# Side-chain swaps in a nanobody modeled against a bacterial cupin

The target was a bacterial cupin, with the sequence: MELNNMNMKVFNELSDIKEVEIMPGLHAKILHSKNQTIVFWRIEEGADLPAHSHPHEQISIINSGDFKLRIGNKERVLSTGSIAIIPSNVEHEAKALTYCEITDVFNPCREDLKYSENEG

The starting nanobody, numbered sequentially rather than by an antibody scheme, was: QVQLQESGGGLVQAGGSLRLSCAASGSNVSKAIITWYRQAPGKQREWVATMLPIGMKFYASSVEGRFTLSRDNAKNTVYLQMNSLKPEDTAVYYCNLNTSTDEYWGQGTQVTVSS

The two are predicted to dock like this:
């Protein structure tokens, strides 16, 4: 399959992705492919992610910081190099105990996080 | 150019309800991140609620259970239904819209809750 038959930008730079504050202290850069979504989080110390679930399977990679994460009935403080797998539709919630940088990967693509460019 | 128009504010007695509207032009609300903030005189601006594209919603703990976000795509408008209002909810409420490239603010609508 030739890349010019795909409607996507194959090379990306994190510096070109707009950061948005979803909730207080939860800053996200969001990148979509056809089948996956990646979110690059910058999370302020003390920020809370309320309990929620979604049909997408999620992998969370702790790039830096201490991050308390509950997945269903299990809870652990994760640190640099920790990787969590959050199964489809399992409730999870979290609290950043320090400043954190976290990469989340979702499959399938999180259509609910797609937002358009300004249509000036 | 993207423009946001808030409406629906006013004076209401404690325990009452108001519905705020944020009507957008130049951007599709179903494809944007929409956030409500509020600011009381002399206070820092406070986050109230966020609606993601396609409708996942988050609320500040101070309003959860009392405030509800909804959207009317045909009118390109997001609503904040505010029930069981308290004097502490008195503020100017602002609609904020984020696209993948830009951020926009409305002019605000005043909500006053009397005891």
């Amino acid at each position: 399959m030739e890349l010019n038959n795909m409607n996507m930008k194959v090379f990306n730079e994190l510096s070109d992705i707009k950061e948005v504050e979803i909730m207080p202290g939860l800053h996200a850069k969001i990148l979509h492919s056809k089948n996956q979504t990646i979110v690059f989080w910058r999370i302020e110390e003390g920020a809370d992610l309320p309990a929620h679930s979604h049909p997408h399977e999620q992998i969370s990679i702790i790039n830096s910081g201490d991050f308390k994460l509950r997945i269903g009935n299990k809870e652990r403080v994760l640190s640099t190099g920790s990787i969590a797998i959050i199964p489809s539709n399992v409730e999870h919630e979290a609290k950043a105990l320090t400043y954190c940088e976290i990469t989340d990967v979702f499959n399938p693509c999180r259509e609910d996080l797609k937002y358009s460019e300004n249509e000036g | 150019q993207v423009q946001l128009q808030e409406s629906g504010g006013g004076l209401v007695q404690a325990g009452g309800s108001l519905r705020l509207s944020c009507a957008a032009s130049g951007s599709n609300v179903s494809k944007a991140i929409i956030t409500w903030y509020r600011q009381a005189p002399g206070k820092q601006r406070e986050w109230v609620a966020t609606m993601l594209p396609i409708g996942m919603k988050f609320y500040a703990s101070s309003v959860e259970g009392r405030f509800t976000l909804s959207r009317d795509n045909a009118k390109n408008t997001v609503y904040l239904q505010m029930n069981s209002l308290k004097p502490e909810d008195t503020a100017v409420y602002y609609c904020n819209l984020n696209t993948s490239t830009d951020e926009y603010w409305g002019q605000g609508t005043q909500v006053t809750v009397s005891s």

All structures and effects on binding were computed, and none was tested by experiment.

## Trial 1: S30G

Binder S30, in CDR1, had no steady contact with the target. Introducing glycine gave no appreciable shift in predicted binding. G30 made no lasting contact either, suggesting that the hydroxyl had contributed little. The starting sequence remained the working design.

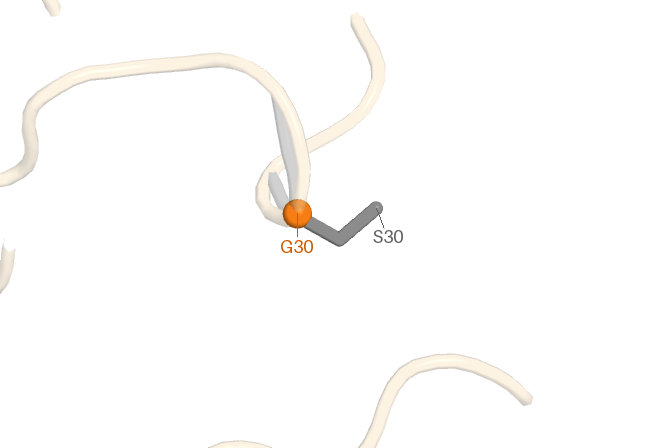
S30G with no target residue close enough to draw; in all close-ups the old side chain is gray, the new one orange and target residues blue. The close-ups each come from a single predicted structure, whose polar contacts are dashed; a bond that most other predictions lack is treated as absent in the text.

## Trial 2: G55F and T101K

Binder G55, in CDR2, had no regular partner, while T101, in CDR3, lay against target E117. With both swaps, the complex was predicted to form more readily. K101 added a salt bridge to target E117, and F55 made no steady contact. Charge pairing was a plausible explanation, although neither swap was isolated. Both entered the working design.

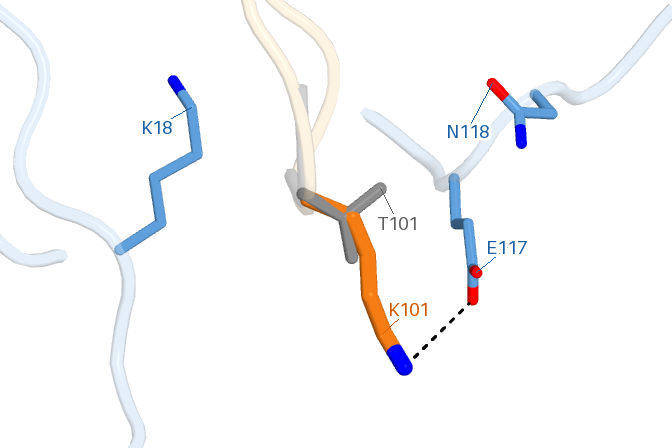
T101K beside target K18, E117 and N118.

## Trial 3: P53G

Binder P53, in CDR2, rested against target D112. The glycine variant's predicted affinity rose above that of the working design. G53 only grazed target D112 and L113, but binder I54 gained a backbone hydrogen bond to D112, and binder F55 reached target H54 and P55. Exchanging rigid proline for flexible glycine probably let the loop settle closer, outweighing losses that included hydrogen bonds from binder K31 and S100. The swap was kept.

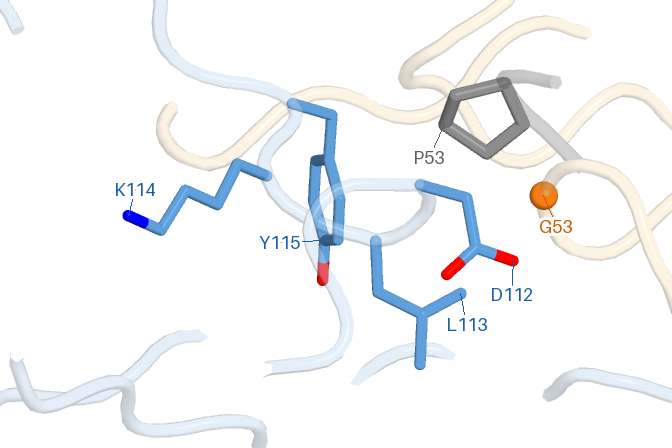
P53G with target D112, L113, K114 and Y115.

## Trial 4: G26R, K31S, I33V and L52I

In the binder's CDR1, G26 had no steady partner, K31 touched target K114, and I33 lay against target V20 and Y115. Binder L52, in CDR2, met target I22 and L113. Together the swaps appeared highly unfavorable to predicted binding, and were discarded. No reliable bound arrangement emerged. Shortening or reshaping side chains may have spoiled the hydrophobic fit, but no single swap could be blamed.

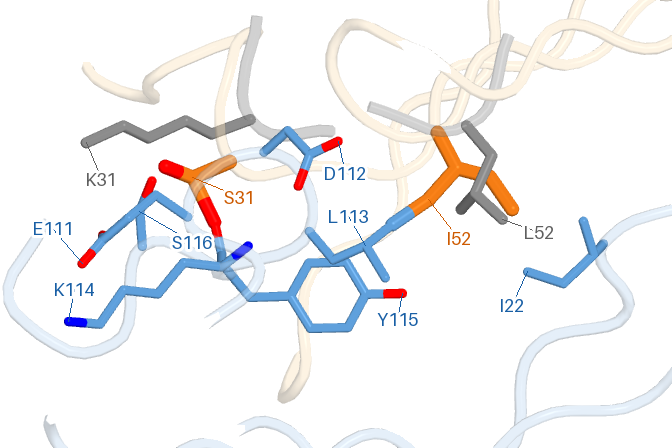
K31S and L52I near target I22 and E111 through S116.

## Trial 5: F55E

The binder's F55 ring lay against target H54, P55, H56 and D112. Glutamate made for a worse binder in the prediction. E55 merely brushed target D112, while the binder also lost the I54 backbone hydrogen bond and the contact between M56 and target H52. A carboxylate probably could not replace a broad ring against histidine and proline, and may have been repelled by the aspartate. F55 stayed.

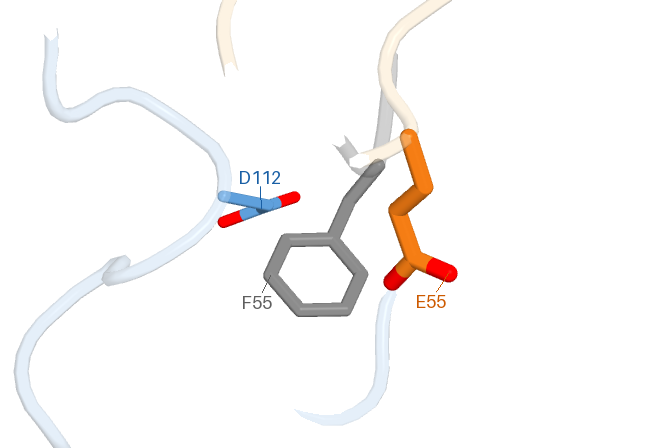
F55E near target D112, with the old binder laid onto the new pose.

## Trial 6: N28T

Binder N28, in CDR1, made no steady target contact. Introducing threonine left predicted binding about the same. T28 likewise found no partner, and a new hydrogen bond between binder S100 and target E117 brought no evident benefit. The working design was unchanged.

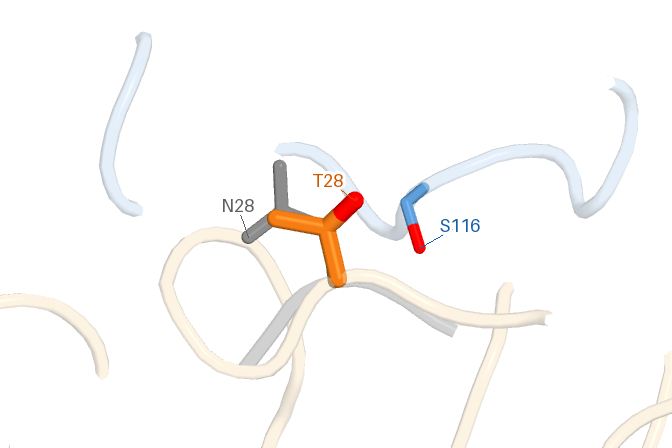
N28T near target S116.

## Trial 7: M56L and N98S

Binder M56, in CDR2, touched target H52. Binder N98, in CDR3, hydrogen-bonded to target K18 and lay against V20. With both replaced, the complex was expected to form far less readily, and the pair was dropped. The binder could not be placed with confidence. Serine may have been too short to reach the lysine, or branched leucine a poor substitute for flexible methionine.

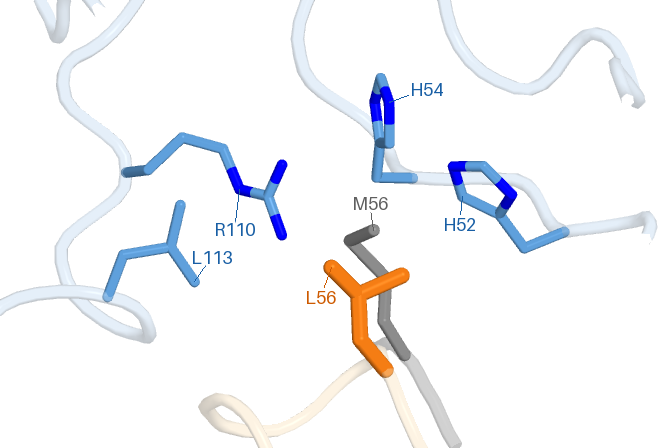
M56L among target H52, H54, R110 and L113.

## Trial 8: I33N

Binder I33 occupied the surface formed by target V20 and Y115. The asparagine variant's predicted affinity sank below that of the working design. N33 only skimmed target V20 and I22, and binder F58 lost touch with I22, although binder T99 gained contact with target Y115. A polar amide probably suited this hydrophobic patch poorly, and isoleucine was retained.

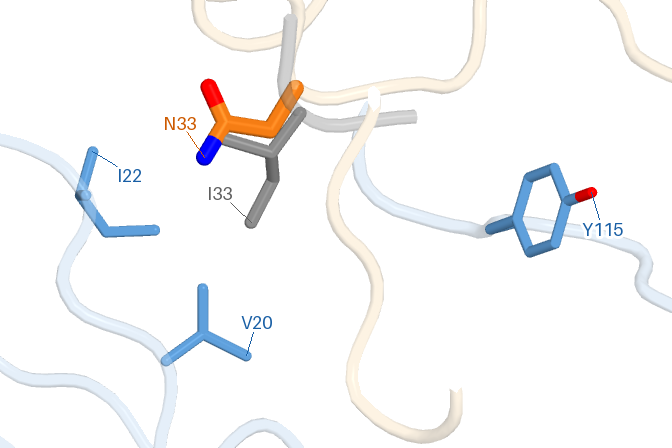
I33N with target V20, I22 and Y115.

## Trial 9: I33T, I54T, N98R and D102I

Binder I33 contacted target V20 and Y115, and I54 bonded through its backbone to target D112. In CDR3, binder N98 and the backbone of D102 hydrogen-bonded to target K18. The combination appeared strongly unfavorable to modeled binding and was rejected.

T54 preserved its backbone bond, but T33, R98 and I102 made only glancing contacts, with target Y115, V20 and N118 respectively. The bonds to target K18 disappeared, including that from binder T99. Weaker hydrophobic packing and an arginine placed near a lysine could both have contributed.

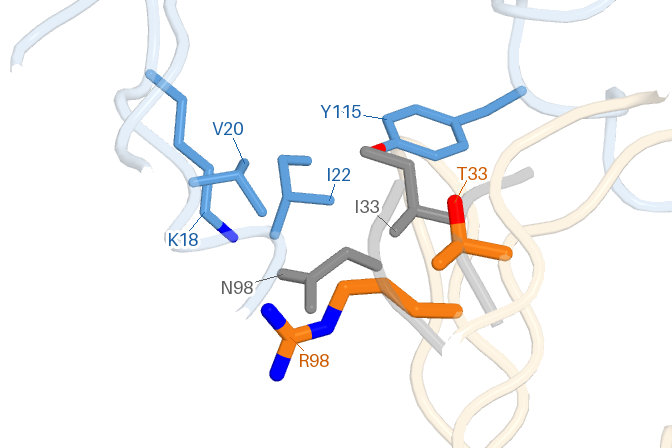
I33T and N98R with target K18, V20, I22 and Y115.

## Trial 10: T50Y and F58W

In CDR2, binder T50 hydrogen-bonded to the backbone of target I22, while F58 nestled among target I22, M23, L49, P50 and H52. The swaps made for a much worse predicted binder and were not kept. Modeling gave no dependable complex. Enlarging both residues may have crowded an already filled site and removed the threonine's hydrogen bond.

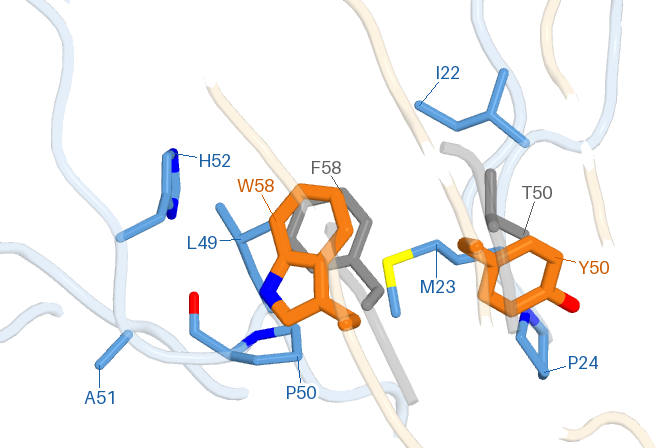
F58W and T50Y beside target I22 through P24 and L49 through H52.

## Trial 11: N98K

Binder N98 paired with target K18 and touched V20. Introducing lysine brought a decline in predicted binding. K98 still met target V20 but lost the hydrogen bond, and binder I54 and F58 lost contact with target D112 and I22, respectively. Asparagine can accept a hydrogen bond from lysine, whereas another lysine cannot and probably repelled it. N98 stayed.

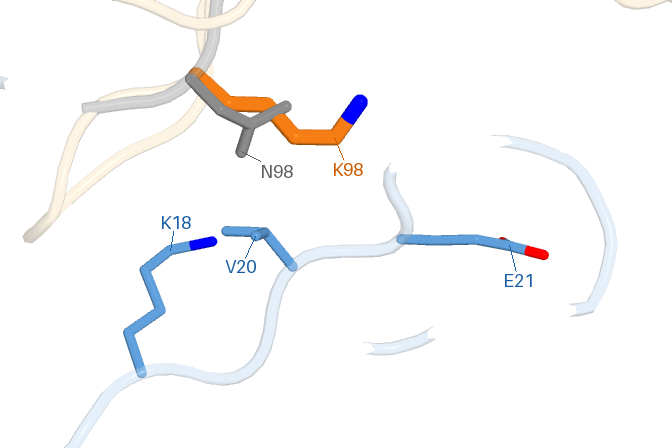
N98K with target K18, V20 and E21.

## Trial 12: N28T and A32N

In CDR1, binder N28 had no steady partner and A32 only grazed target Y115. With both swaps, the complex was predicted to form more readily. N32 lay against target Y115 and hydrogen-bonded to both the backbone and side chain of S116, which binder K31 now also touched. T28 just brushed target S116 and E119. Since N28T alone had made little difference in the same background, the new amide at position 32 probably supplied the gain. Both swaps were carried forward.

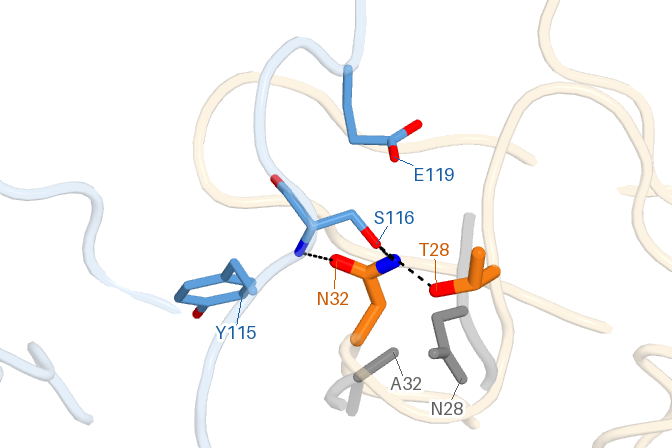
A32N and N28T with target Y115, S116 and E119.

## Trial 13: S30G, L52F, I54E and K57A

Binder S30 lightly touched target D112. In CDR2, binder L52 met target I22 and L113, I54 bonded through its backbone to D112, and K57 had no steady partner. The variant's predicted affinity rose, and it became the working design.

F52 kept the leucine's partners and extended to target I30 and W41. E54 preserved the backbone bond, while G30 and A57 only skimmed target D112 and P50, respectively. Binder M56 gained contact with target P50, and binder F58 exchanged target L49 for L26. Fuller occupation of a hydrophobic pocket by F52 was an attractive explanation, but that swap was never tried alone.

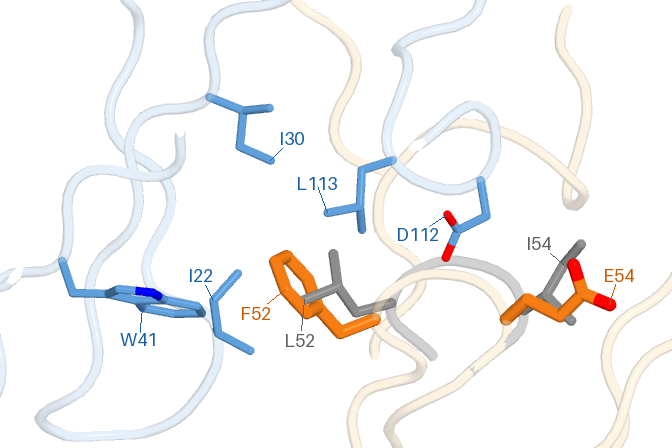
L52F and I54E with target I22, I30, W41, D112 and L113.

## Trial 14: I33D, T50S, N98D and T99S

Binder I33 contacted target V20, I22 and Y115, and T50 bonded to the backbone of target I22. Binder N98 and the backbone of T99 held target K18. These swaps appeared very unfavorable to predicted binding and were set aside. No trustworthy binding geometry was found. Burying aspartate at position 33 may have been costly, consistent with the earlier asparagine result, although the other swaps could have contributed.

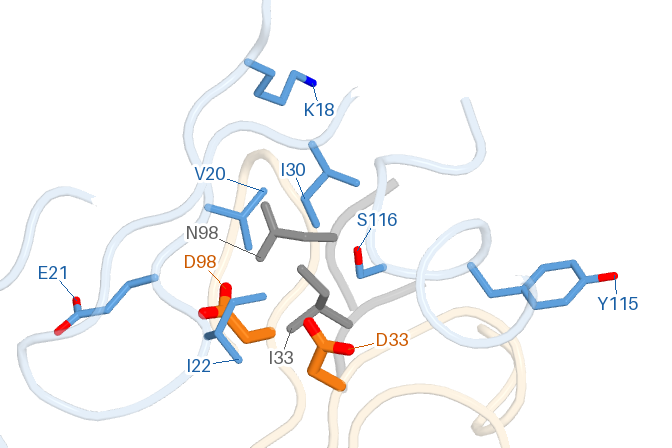
I33D and N98D with target K18, V20, E21, I22, I30, Y115 and S116.

## Trial 15: K31R, F52W, T99W and S100L

Binder K31 bonded to the backbone of target E111 and lay along K114, Y115 and S116, while F52 occupied the pocket lined by target I22, I30, W41 and L113. In CDR3, the binder's T99 backbone bonded to target K18, and S100 touched target Y115. The swaps made for a worse predicted binder and were not adopted.

W52 and L100 kept the same partners, but R31 retained only its hydrogen bond. W99 left target K18 for Y115 and S116, bonding to the latter's backbone. Binder N32 lost its own bond to that backbone, and binder N98 released target K18. The added bulk may have displaced useful polar contacts.

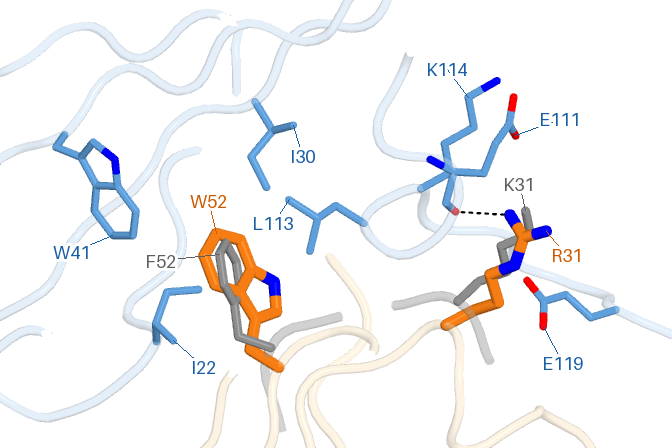
F52W and K31R with target I22, I30, W41, E111, L113, K114 and E119.

## Trial 16: F55I

Binder F55 still spanned target H54, P55, H56 and D112. Introducing isoleucine lowered predicted binding. I55 touched only target D112, while binder F52 lost contact with target W41 and binder I33 with target I22. Taken with the glutamate result, this suggested that the site favored the reach and flat face of a ring, and that hydrophobicity alone was insufficient. Phenylalanine was retained.

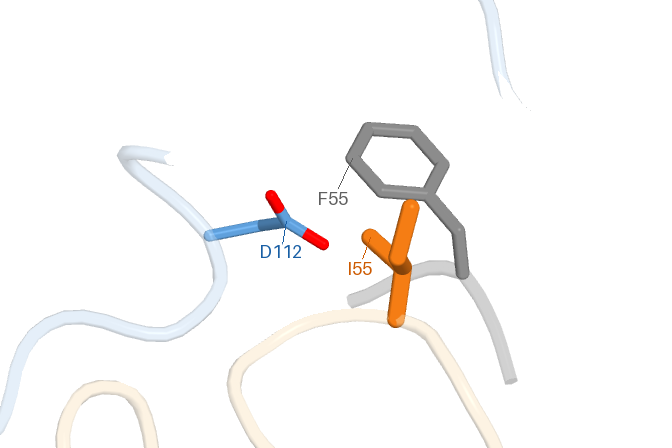
F55I near target D112, with the old binder laid onto the new pose.

## Trial 17: I33V, G53A, T99N and S100G

Binder I33 met target V20, I22 and Y115, and G53 brushed target D112 and L113. The binder's T99 backbone bonded to target K18, and S100 touched target Y115. With these swaps, the complex was expected to form far less readily, so the working design stood. The binder's position was too uncertain to assign contacts. Reduced packing and altered loop flexibility were possible causes that could not be separated.

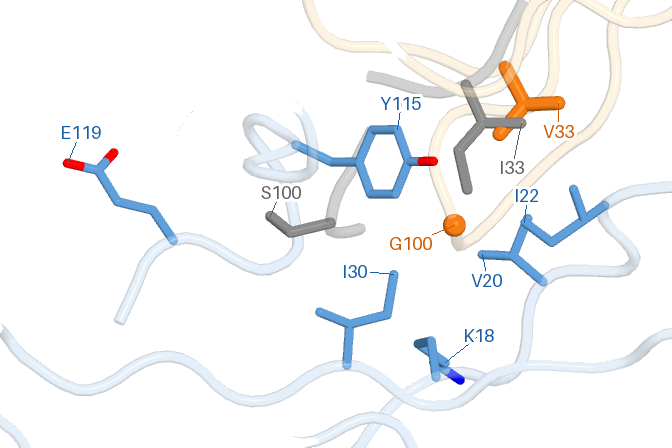
I33V and S100G with target K18, V20, I22, I30, Y115 and E119.

## The resulting design and the target's preferences

The best design came from trial 13 and carried N28T, S30G, A32N, L52F, P53G, I54E, G55F, K57A and T101K. It was predicted to bind far better than the starting nanobody, with a confidently modeled interface.

Its sequence was: QVQLQESGGGLVQAGGSLRLSCAASGSTVGKNIITWYRQAPGKQREWVATMFGEFMAFYASSVEGRFTLSRDNAKNTVYLQMNSLKPEDTAVYYCNLNTSKDEYWGQGTQVTVSS

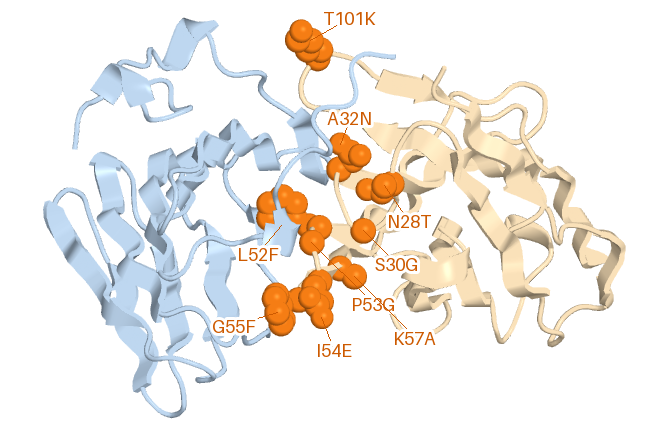
The final complex, with the target pale blue, the binder pale orange and side chains that differ from the start as orange spheres.

The predictions favored a closely fitted hydrophobic center. Binder I33 covered target V20, I22 and Y115, F52 reached target I30, W41 and L113, and F58 and framework W47 met the surface around target M23. An aromatic ring at binder position 55 suited target H54, P55 and H56, with glycine at 53 apparently letting the loop approach. Single swaps supported the choices at 33, 53 and 55, whereas those at 52 and 58 rested on contacts and combined swaps.

Around this center, the models favored compact, neutral hydrogen-bonding groups: binder N32 for target S116, N98 for target K18, and T50 for the backbone of target I22. The binder's backbone added bonds from position 54 to target D112 and from 99 and 102 to target K18. Binder K101 ended against target E119, so its early salt bridge was not a lasting feature, and positions 28 and 30 appeared tolerant of the swaps tried.

The predictions argued against a polar residue at binder position 33, a positive charge at 98, loss of the ring at 55, a return to proline at 53, and enlarging positions 50 and 58 together.